Side-chain replacements in a minibinder against a Bacteroidales deaminase-reductase domain protein

A tyrosine on a strand is the only aromatic residue in this binding site, which otherwise consists of loops and a few helical positions rich in acidic and polar side chains, with several leucines among them. The target is a bifunctional deaminase-reductase C-terminal domain-containing protein from Bacteroidales, and the binder is a helical protein of 90 residues. All structures and binding outcomes here are computational predictions, and none comes from an assay.

Target sequence: MTAMAKVRLLAVLTMDGCPAETTGLSGRWLGSDQYGIGALKEAATCVLTEDTSLTLLSNRTEQTDDSLNYLIEATEKTAGIINGMIRMRLVDEIILYMVPVIAGNGSRLFQSSLPESEWTCTESKRWKDNIIRITYGRKTPRQPVVVFKK

Starting binder sequence: MSEEEAKAQIRIAEAFEALAKKTAKRFLENVAKATEKGKMSLKSATFQLLAAYDHYGEEEEMEELIQDLRDVGYDVDEVVERFERKRRRQ

The predicted pose of the binder on its target:
């Protein structure tokens, strides 16, 4: 089996899991190429938007072009579809930037209804100004074994 | 890229753009742009376009695309067979 297209989630979150764009401190860490965020967007084959059909996206398993990478950036507009993508196991990689801010009353990106899943850290970096990047790859999920016993 | 492949690329990108306008989906517009820039292989772009036509119920446009690609000399048969196998599983 050849490599298949990847779907990557780029999420810049506060310490309490809210998209950083919702804080008054966003300018300090956002909009700068010094952390590689702009490069990630430029490297994407195609950017996914809030109107993406999850049925169409599921077809990536039929594509053998290993240079394809789809990128979705976590924002208030895309948060809904991102949670749907995670439920359908359509996210292969999460590139998480953690800014050192607690938002408090912000809306969290990851919904509490998401199924439990385990991820593998494949890369991490901390900058001197306390932003941290962690890249997570999706692990084979631990599925509950339903044993029908009387 | 061959002359046949260049004609196929143009036809596929135009088809994505037309479908994007019909559906008002920005995702499809982004795929059209990626196809135009050569960032997506013709096999992948064709597969996605067939799947999109199926998803949006555009069977006549799908058949026209397949015939148009054959008419310009692009060998679309492998992609069509893979797509039909997927459709039967659903």
């Amino acid at each position: 089996m050849t490599a298949m297209a990847k779907v990557r989630l780029l999420a810049v979150l506060t310490m309490d899991g809210c998209p950083a764009e919702t804080t008054g401190l966003s300018g300090r860490w956002l909009g700068s190429d010094q952390y590689g965020i702009g490069a990630l967007k430029e490297a994407a084959t195609c950017v996914l938007t809030e109107d993406t059909s999850l049925t169409l996206l599921s077809n990536r398993t039929e594509q053998t072009d290993d240079s394809l990478n789809y990128l979705i950036e976590a924002t208030e507009k895309t948060a809904g579809i991102i949670n749907g993508m995670i439920r359908m196991r359509l996210v292969d990689e999460i590139i998480l930037y953690m800014v050192p801010v607690i938002a408090g009353n912000g809306s969290r990106l990851f919904q509490s209804s998401l199924p439990e899943s385990e991820w593998t850290c494949t890369e991490s970096k901390r900058w001197k100004d306390n932003i941290i990047r962690i890249t997570y790859g999706r692990k084979t999920p631990r599925q509950p074994v339903v044993v029908f016993k009387k | 890229m061959s002359e046949e492949e260049a004609k196929a690329q143009i036809r596929i990108a135009e088809a994505f753009e037309a479908l994007a306008k019909k559906t008002a989906k920005r995702f499809l517009e982004n795929v059209a742009k990626a196809t135009e820039k050569g960032k997506m292989s013709l096999k992948s772009a064709t597969f996605q376009l067939l799947a999109a036509y199926d998803h949006y119920g555009e069977e006549e446009e799908m058949e026209e695309l397949i015939q148009d690609l054959r008419d310009v000399g692009y060998d679309v048969d492998e992609v069509v067979e893979r797509f039909e196998r997927k459709r039967r599983r659903q």

Each design is made from, and compared with, the parent sequence, meaning the best binder up to that point. Replaced residues always belong to the binder.

The first design has lysine in place of Phe27, a helix 2 residue that rests against target Leu48 and Thr52 and forms backbone hydrogen bonds to target Thr49 and Asp51. Carrying this replacement, the modelled complex appears far less stable than the parent's. No reliable pose emerges, probably because a flexible, charged chain is a poor substitute for a ring against leucine.

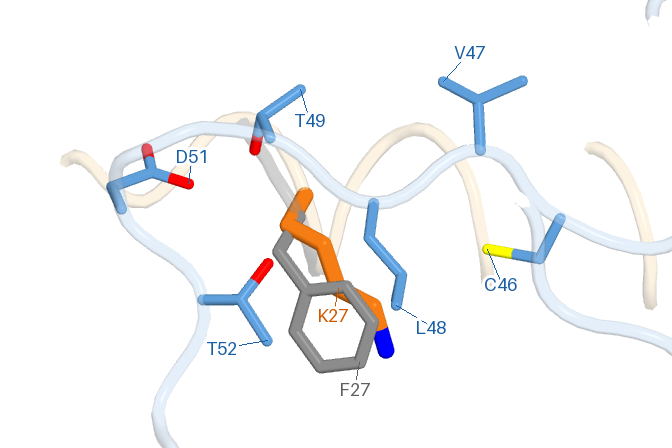
Lysine in place of Phe27, laid onto the parent pose near target Leu48, Thr49, Asp51 and Thr52, with the old side chain gray, the new one orange and target residues blue. Throughout, dashed lines are the polar contacts of just the one model drawn; the description keeps to bonds found in a majority of the models.

The next design puts methionine in place of the same Phe27. This is predicted to impair binding severely, and the binder cannot be placed with confidence. Since methionine is also nonpolar, the ring's flat, rigid shape seems to matter as well as its hydrophobicity.

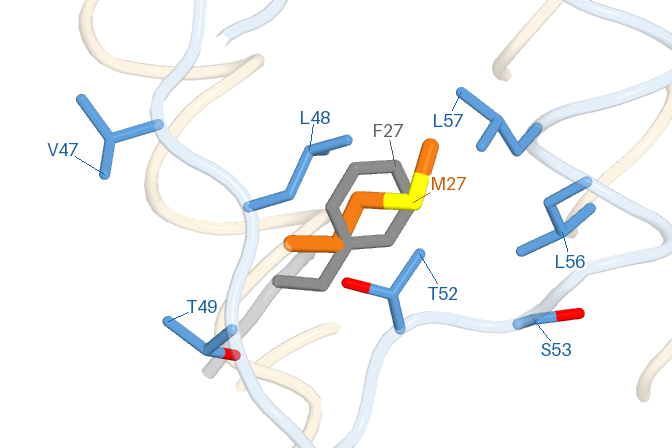
Methionine in place of Phe27, with target Leu48, Thr49 and Thr52.

Aspartate is tried in place of Arg26, which lies against target Thr49, forms a salt bridge with target Glu50 and hydrogen-bonds through its backbone to target Asp51. When it is introduced, the predicted complex is much weaker, with no dependable pose. A negative charge beside two acidic residues plausibly turns attraction into repulsion.

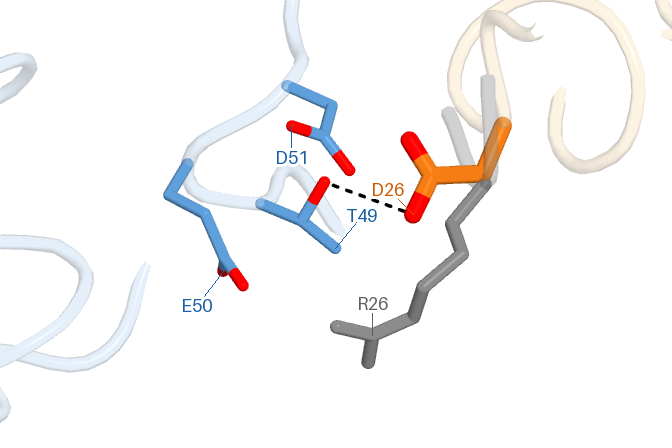
Aspartate in place of Arg26, with target Thr49, Glu50 and Asp51.

Another design has arginine in place of Tyr56, a helix 3 residue that only grazes target Leu56. Introducing it sharply decreases the computed affinity and leaves the pose uncertain. So slight a contact does not explain the loss, and the tyrosine may instead support the binder's own fold.

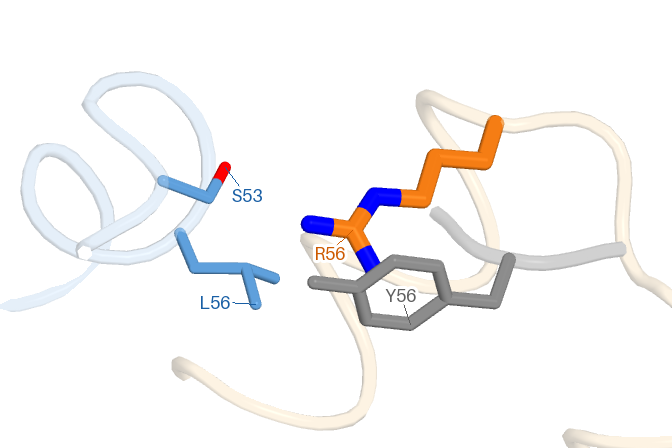
Arginine in place of Tyr56, laid onto the parent pose near target Ser53 and Leu56.

Proline in place of Ala24 comes with histidine in place of Ala52. The first alanine, in a loop, brushes target Asp51, and the second, in helix 3, sits against target Leu56. Following these replacements, the binder is expected to bind far less tightly, and no convincing pose is found. Proline could distort the loop or histidine could crowd the leucine, but the effects cannot be separated.

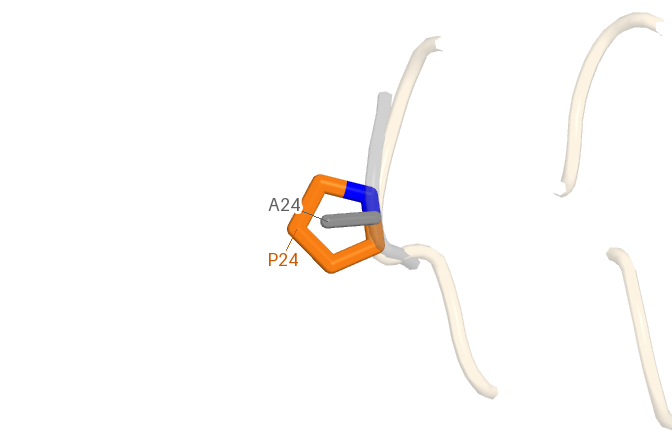
Proline in place of Ala24, laid onto the parent pose, with no target residue close enough to draw.

Within helix 3, asparagine in place of Gln48 is paired with tyrosine in place of Ala51. The glutamine hydrogen-bonds to target Tyr70, while the alanine lightly touches target Leu56 and Asn59. The computed verdict is greatly reduced binding, without a trustworthy pose. Asparagine may fall short of its partner, or the new ring may lack room.

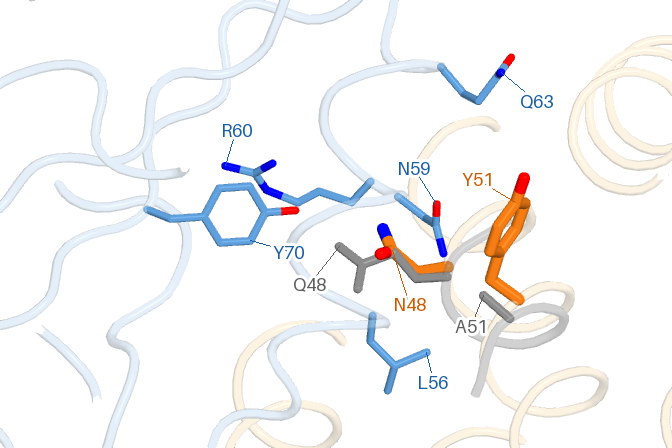
Asparagine in place of Gln48 and tyrosine in place of Ala51, with target Leu56, Asn59 and Tyr70.

Leucine in place of Phe27, the ring against target Leu48 and Thr52, is combined with proline in place of Ser44, which contacts target Gln63 and forms a backbone hydrogen bond to it. With both, the modelled complex appears far less stable and its arrangement is unresolved. This fits a need for the ring, although proline, lacking a backbone amide hydrogen, could also be responsible.

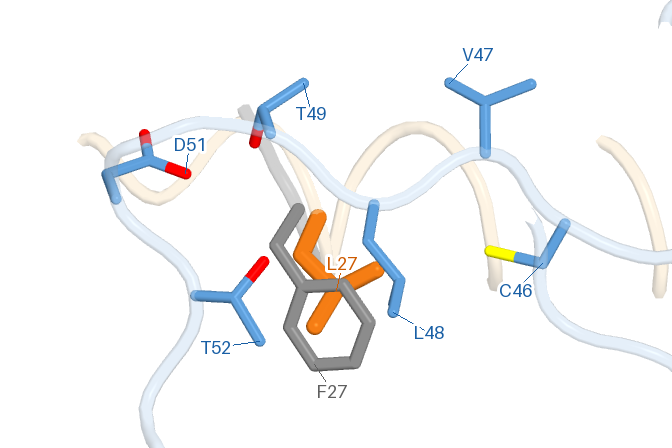
Leucine in place of Phe27, laid onto the parent pose near target Leu48, Thr49 and Thr52.

The following design has lysine in place of Tyr56, at the edge of target Leu56, and arginine in place of Lys86, which hydrogen-bonds to target Asn59 and lies along target Glu62. The pair is predicted to impair binding heavily, and no reliable pose results. The resemblance to the earlier Tyr56 design casts suspicion on losing the tyrosine, without clearing Arg86.

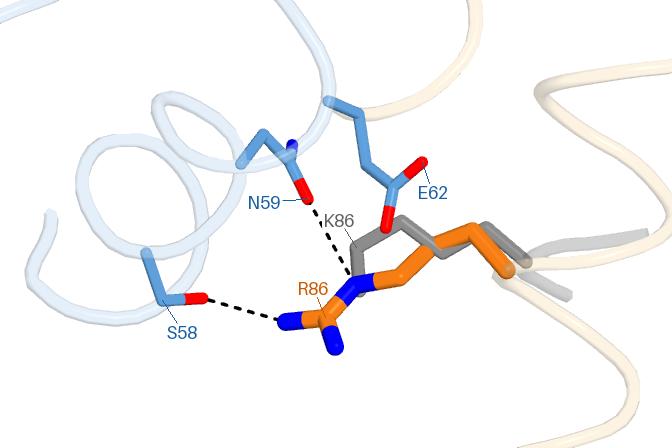
Arginine in place of Lys86, with target Ser58, Asn59 and Glu62.

Glutamate in place of Lys21 accompanies tryptophan in place of Phe47. The lysine, in helix 1, has no lasting target contact, and the phenylalanine, in helix 3, leans on target Asn59 and Glu62. When both are introduced, the predicted complex is tighter, and this design becomes the parent sequence. Glu21 makes no steady contact, while Trp47 settles against target Gln63. Binder Ser41 and Ser44 gain hydrogen bonds to target Asp66, and binder Met40 leaves target Leu68. The larger ring may reseat this region, though its contribution is not isolated.

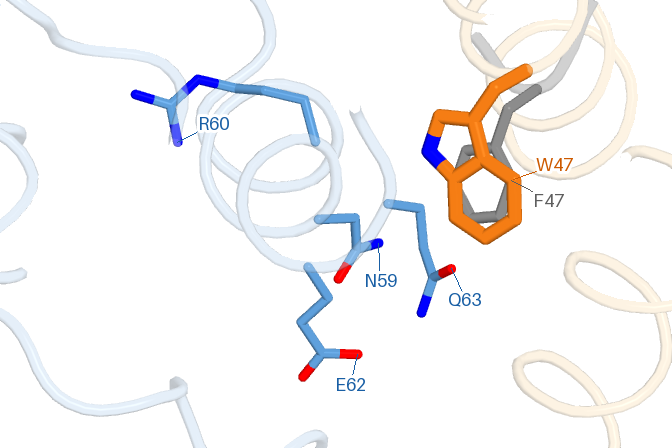
Tryptophan in place of Phe47, with target Asn59, Glu62 and Gln63.

Next comes glycine in place of Ala24, the loop residue skimming target Asp51. Introducing it increases the computed affinity, and it is carried forward. The local contact stays marginal, but binder Trp47 gains contact with target Glu62 and binder Lys86 loses its hydrogen bond to target Asn59. Glycine's backbone freedom may ease the turn leading into binder Arg26 and Phe27.

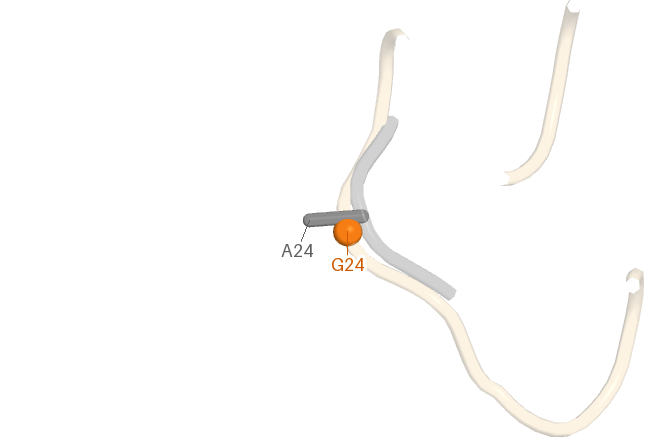
Glycine in place of Ala24, with no target residue close enough to draw.

Valine is then tested in place of Thr23, a helix 1 residue with no persistent target contact. Following this replacement, the binder is expected to bind much less tightly. Val23 makes no steady contact either, yet the pose shifts. Binder Arg26 loses its bonds to target Glu50 and Asp51, and binder Phe27 its backbone bond to target Thr49. The threonine hydroxyl may help hold the adjoining turn in shape.

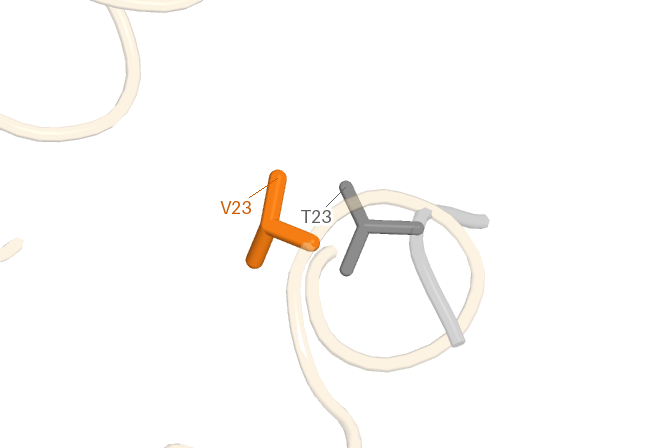
Valine in place of Thr23, with the old binder laid onto the new pose and no target residue close enough to draw.

A further design has valine in place of Thr35, in helix 2, likewise without regular target contact. The computed verdict is improved binding, and this becomes the parent sequence. Val35 forms no steady contact, so the interface offers no explanation, though better packing within the binder is possible.

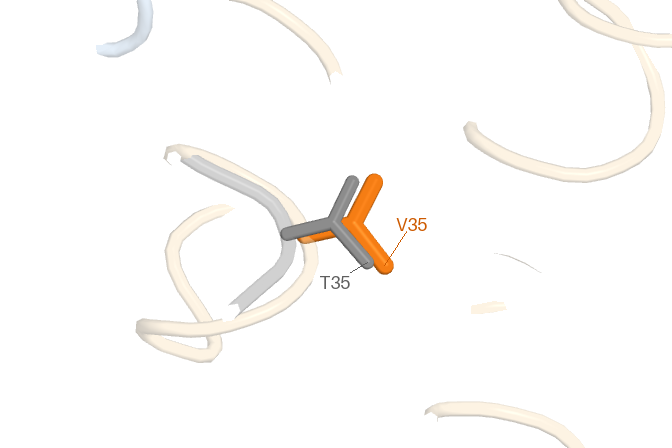
Valine in place of Thr35, with no target residue close enough to draw.

Leucine in place of Lys39 is joined by threonine in place of Lys86. Lys39, in a loop, hydrogen-bonds to the backbone of target Glu42 and Ala44 and rests on target Thr45, while Lys86 touches target Asn59. Carrying both, the modelled complex appears far less stable. Neither new residue keeps hold of the target, and the pose moves. Binder Arg26 loses target Glu50, binder Phe27 its bond to target Thr49, and binder Ala34 its contact with target Thr45. Leucine's inability to donate side-chain hydrogen bonds is one likely factor.

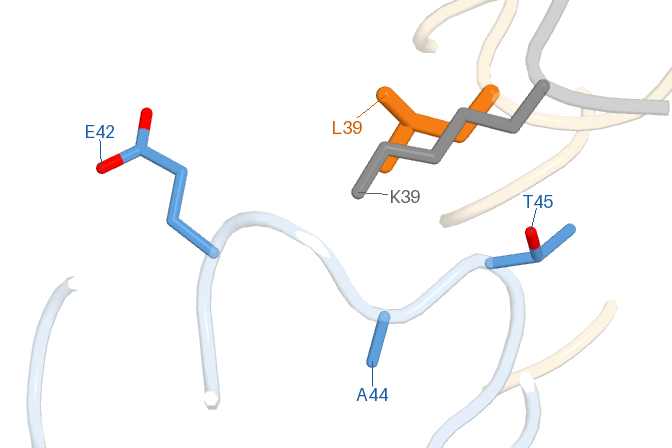
Leucine in place of Lys39, with target Glu42, Ala44 and Thr45.

Arginine is placed next in place of Lys43, a helix 3 residue with no consistent target contact. It is predicted to have essentially no effect on binding and is not retained. Arg43 meets target Asp65, binder Ser44 hydrogen-bonds to that aspartate, and binder Trp47 touches target Gln63, while binder Lys86 leaves target Asn59. These gains may be too exposed to add much.

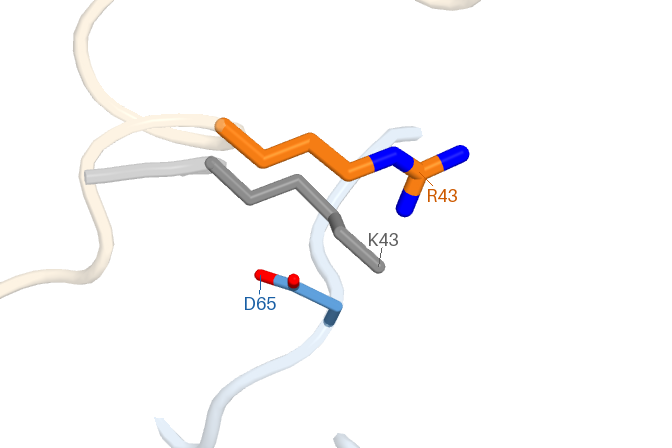
Arginine in place of Lys43, with target Asp65.

Aspartate in place of Ser41 is combined with phenylalanine in place of Trp47. In this parent the loop serine hydrogen-bonds to target Asp65 and Asp66, and the tryptophan just brushes target Asn59. When both are introduced, the predicted complex is much weaker. Asp41 has no stable contact, and Phe47 only skims target Asn59, Glu62 and Gln63. Binder Ser44 loses its bond to target Asp66, and binder His55 loses target Ser53 and Thr55. Repulsion between aspartates is plausible, but the smaller ring may share the blame.

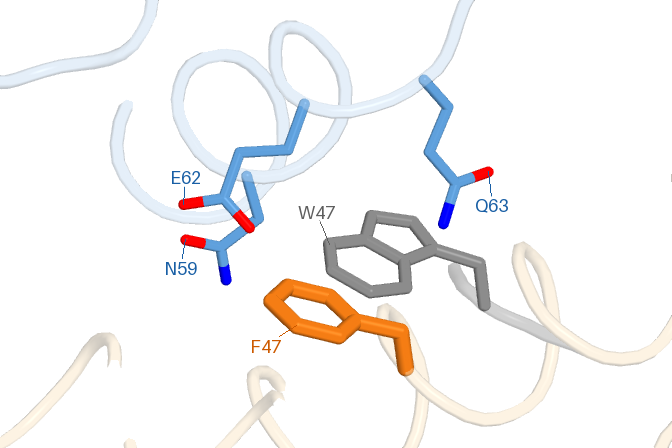
Phenylalanine in place of Trp47, with target Asn59, Glu62 and Gln63.

Another design has glycine in place of Ala51, which lightly touches target Leu56. Introducing it leaves the computed affinity about unchanged, and the parent stands. Gly51 keeps the same faint contact, suggesting that the methyl group contributes little.

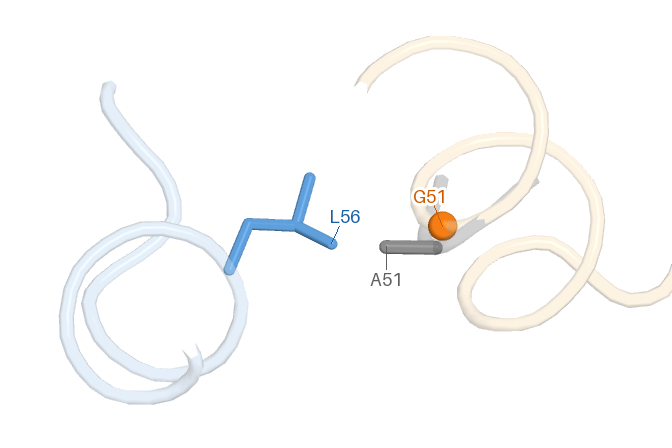
Glycine in place of Ala51, with target Leu56.

Phenylalanine in place of Gln48, the hydrogen-bond partner of target Tyr70, comes with tryptophan in place of Ala52, which here grazes target Leu56. Following these replacements, the binder is expected to bind far less tightly. Both rings press on target Leu56, binder Met40 reaches target Tyr70, and binder Lys25 bonds to the backbone of target Asp51. However, binder His55 loses target Ser53 and Leu56, and binder Lys86 loses target Asn59. The added bulk seems to displace the histidine.

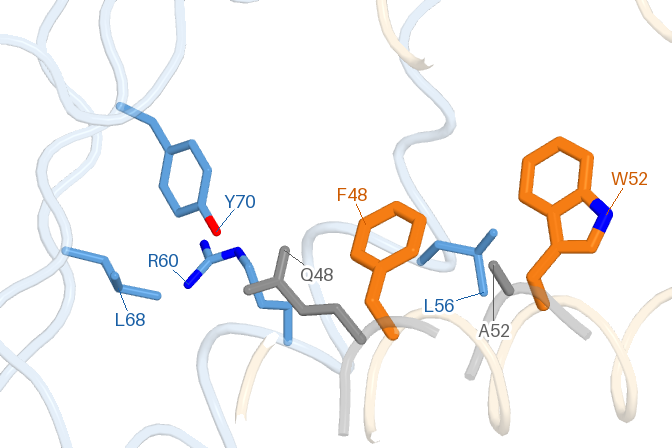
Phenylalanine in place of Gln48 and tryptophan in place of Ala52, with target Leu56, Leu68 and Tyr70.

Methionine in place of Gln48, again the partner of target Tyr70, is paired with proline in place of Ala51, on the fringe of target Leu56. The computed verdict is improved binding, and both are kept. Met48 lies against target Tyr70, and Pro51 brushes target Leu56 and Asn59. Binder Met40 regains target Leu68 and binder Lys43 forms a salt bridge with target Asp65, while binder Lys86 loses its packing against target Asn59. Methionine may suit the aromatic ring, but neither replacement is tested alone.

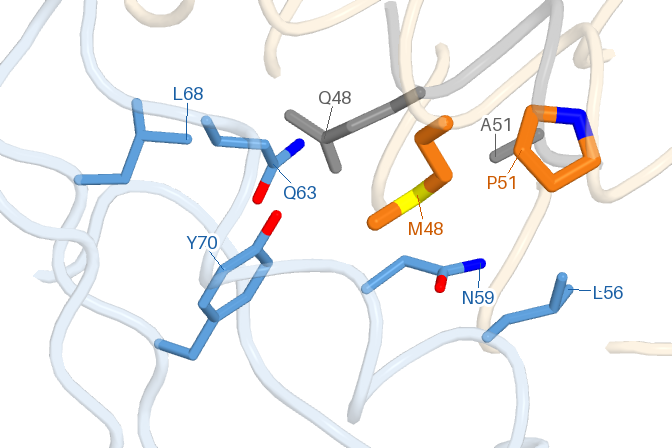
Methionine in place of Gln48 and proline in place of Ala51, with target Leu56, Asn59 and Tyr70.

This last design is the best overall, carrying Glu21, Gly24, Val35, Trp47, Met48 and Pro51. It is predicted to bind far better than the starting binder, with a confidently modelled interface.

Final binder sequence: MSEEEAKAQIRIAEAFEALAEKTGKRFLENVAKAVEKGKMSLKSATWMLLPAYDHYGEEEEMEELIQDLRDVGYDVDEVVERFERKRRRQ

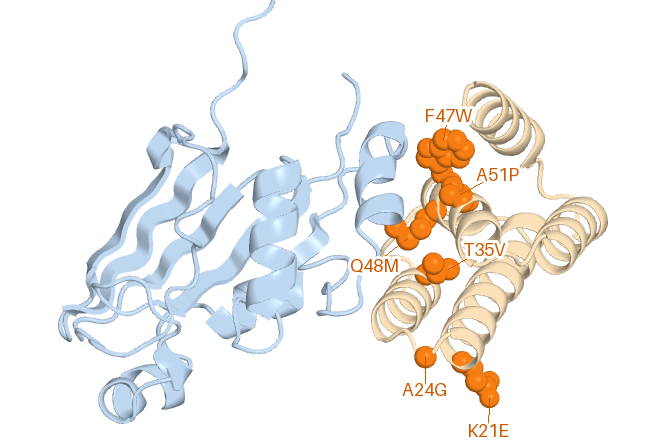
The final complex, with the target pale blue, the binder pale orange and side chains that differ from the start as orange spheres.

The predictions favor a binder that holds the target loop from Leu48 to Thr52 with a phenylalanine at position 27, an arginine at 26 facing target Glu50, and backbone hydrogen bonds from both. Threonine at 23 and glycine at 24 appear to support this grip indirectly, while valine at 35 and tyrosine at 56 are favored for reasons the contacts do not reveal.

Elsewhere the evidence comes mostly from paired replacements and is less certain. It favors binder Lys39 for the backbone of target Glu42 and Ala44, binder Ser41 and Ser44 for target Asp66, and a basic residue at 43 for target Asp65. Binder Trp47 covers target Glu62 and Gln63, binder Met40 and Met48 supply flexible nonpolar chains for the patch of target Leu68 and Tyr70, and small residues at 51 and 52 leave room for binder His55 beside target Ser53 and Leu56. The changes to avoid, according to the predictions, are acidic side chains facing the acidic loops, nonaromatic residues at binder position 27, and bulky rings crowded around target Leu56.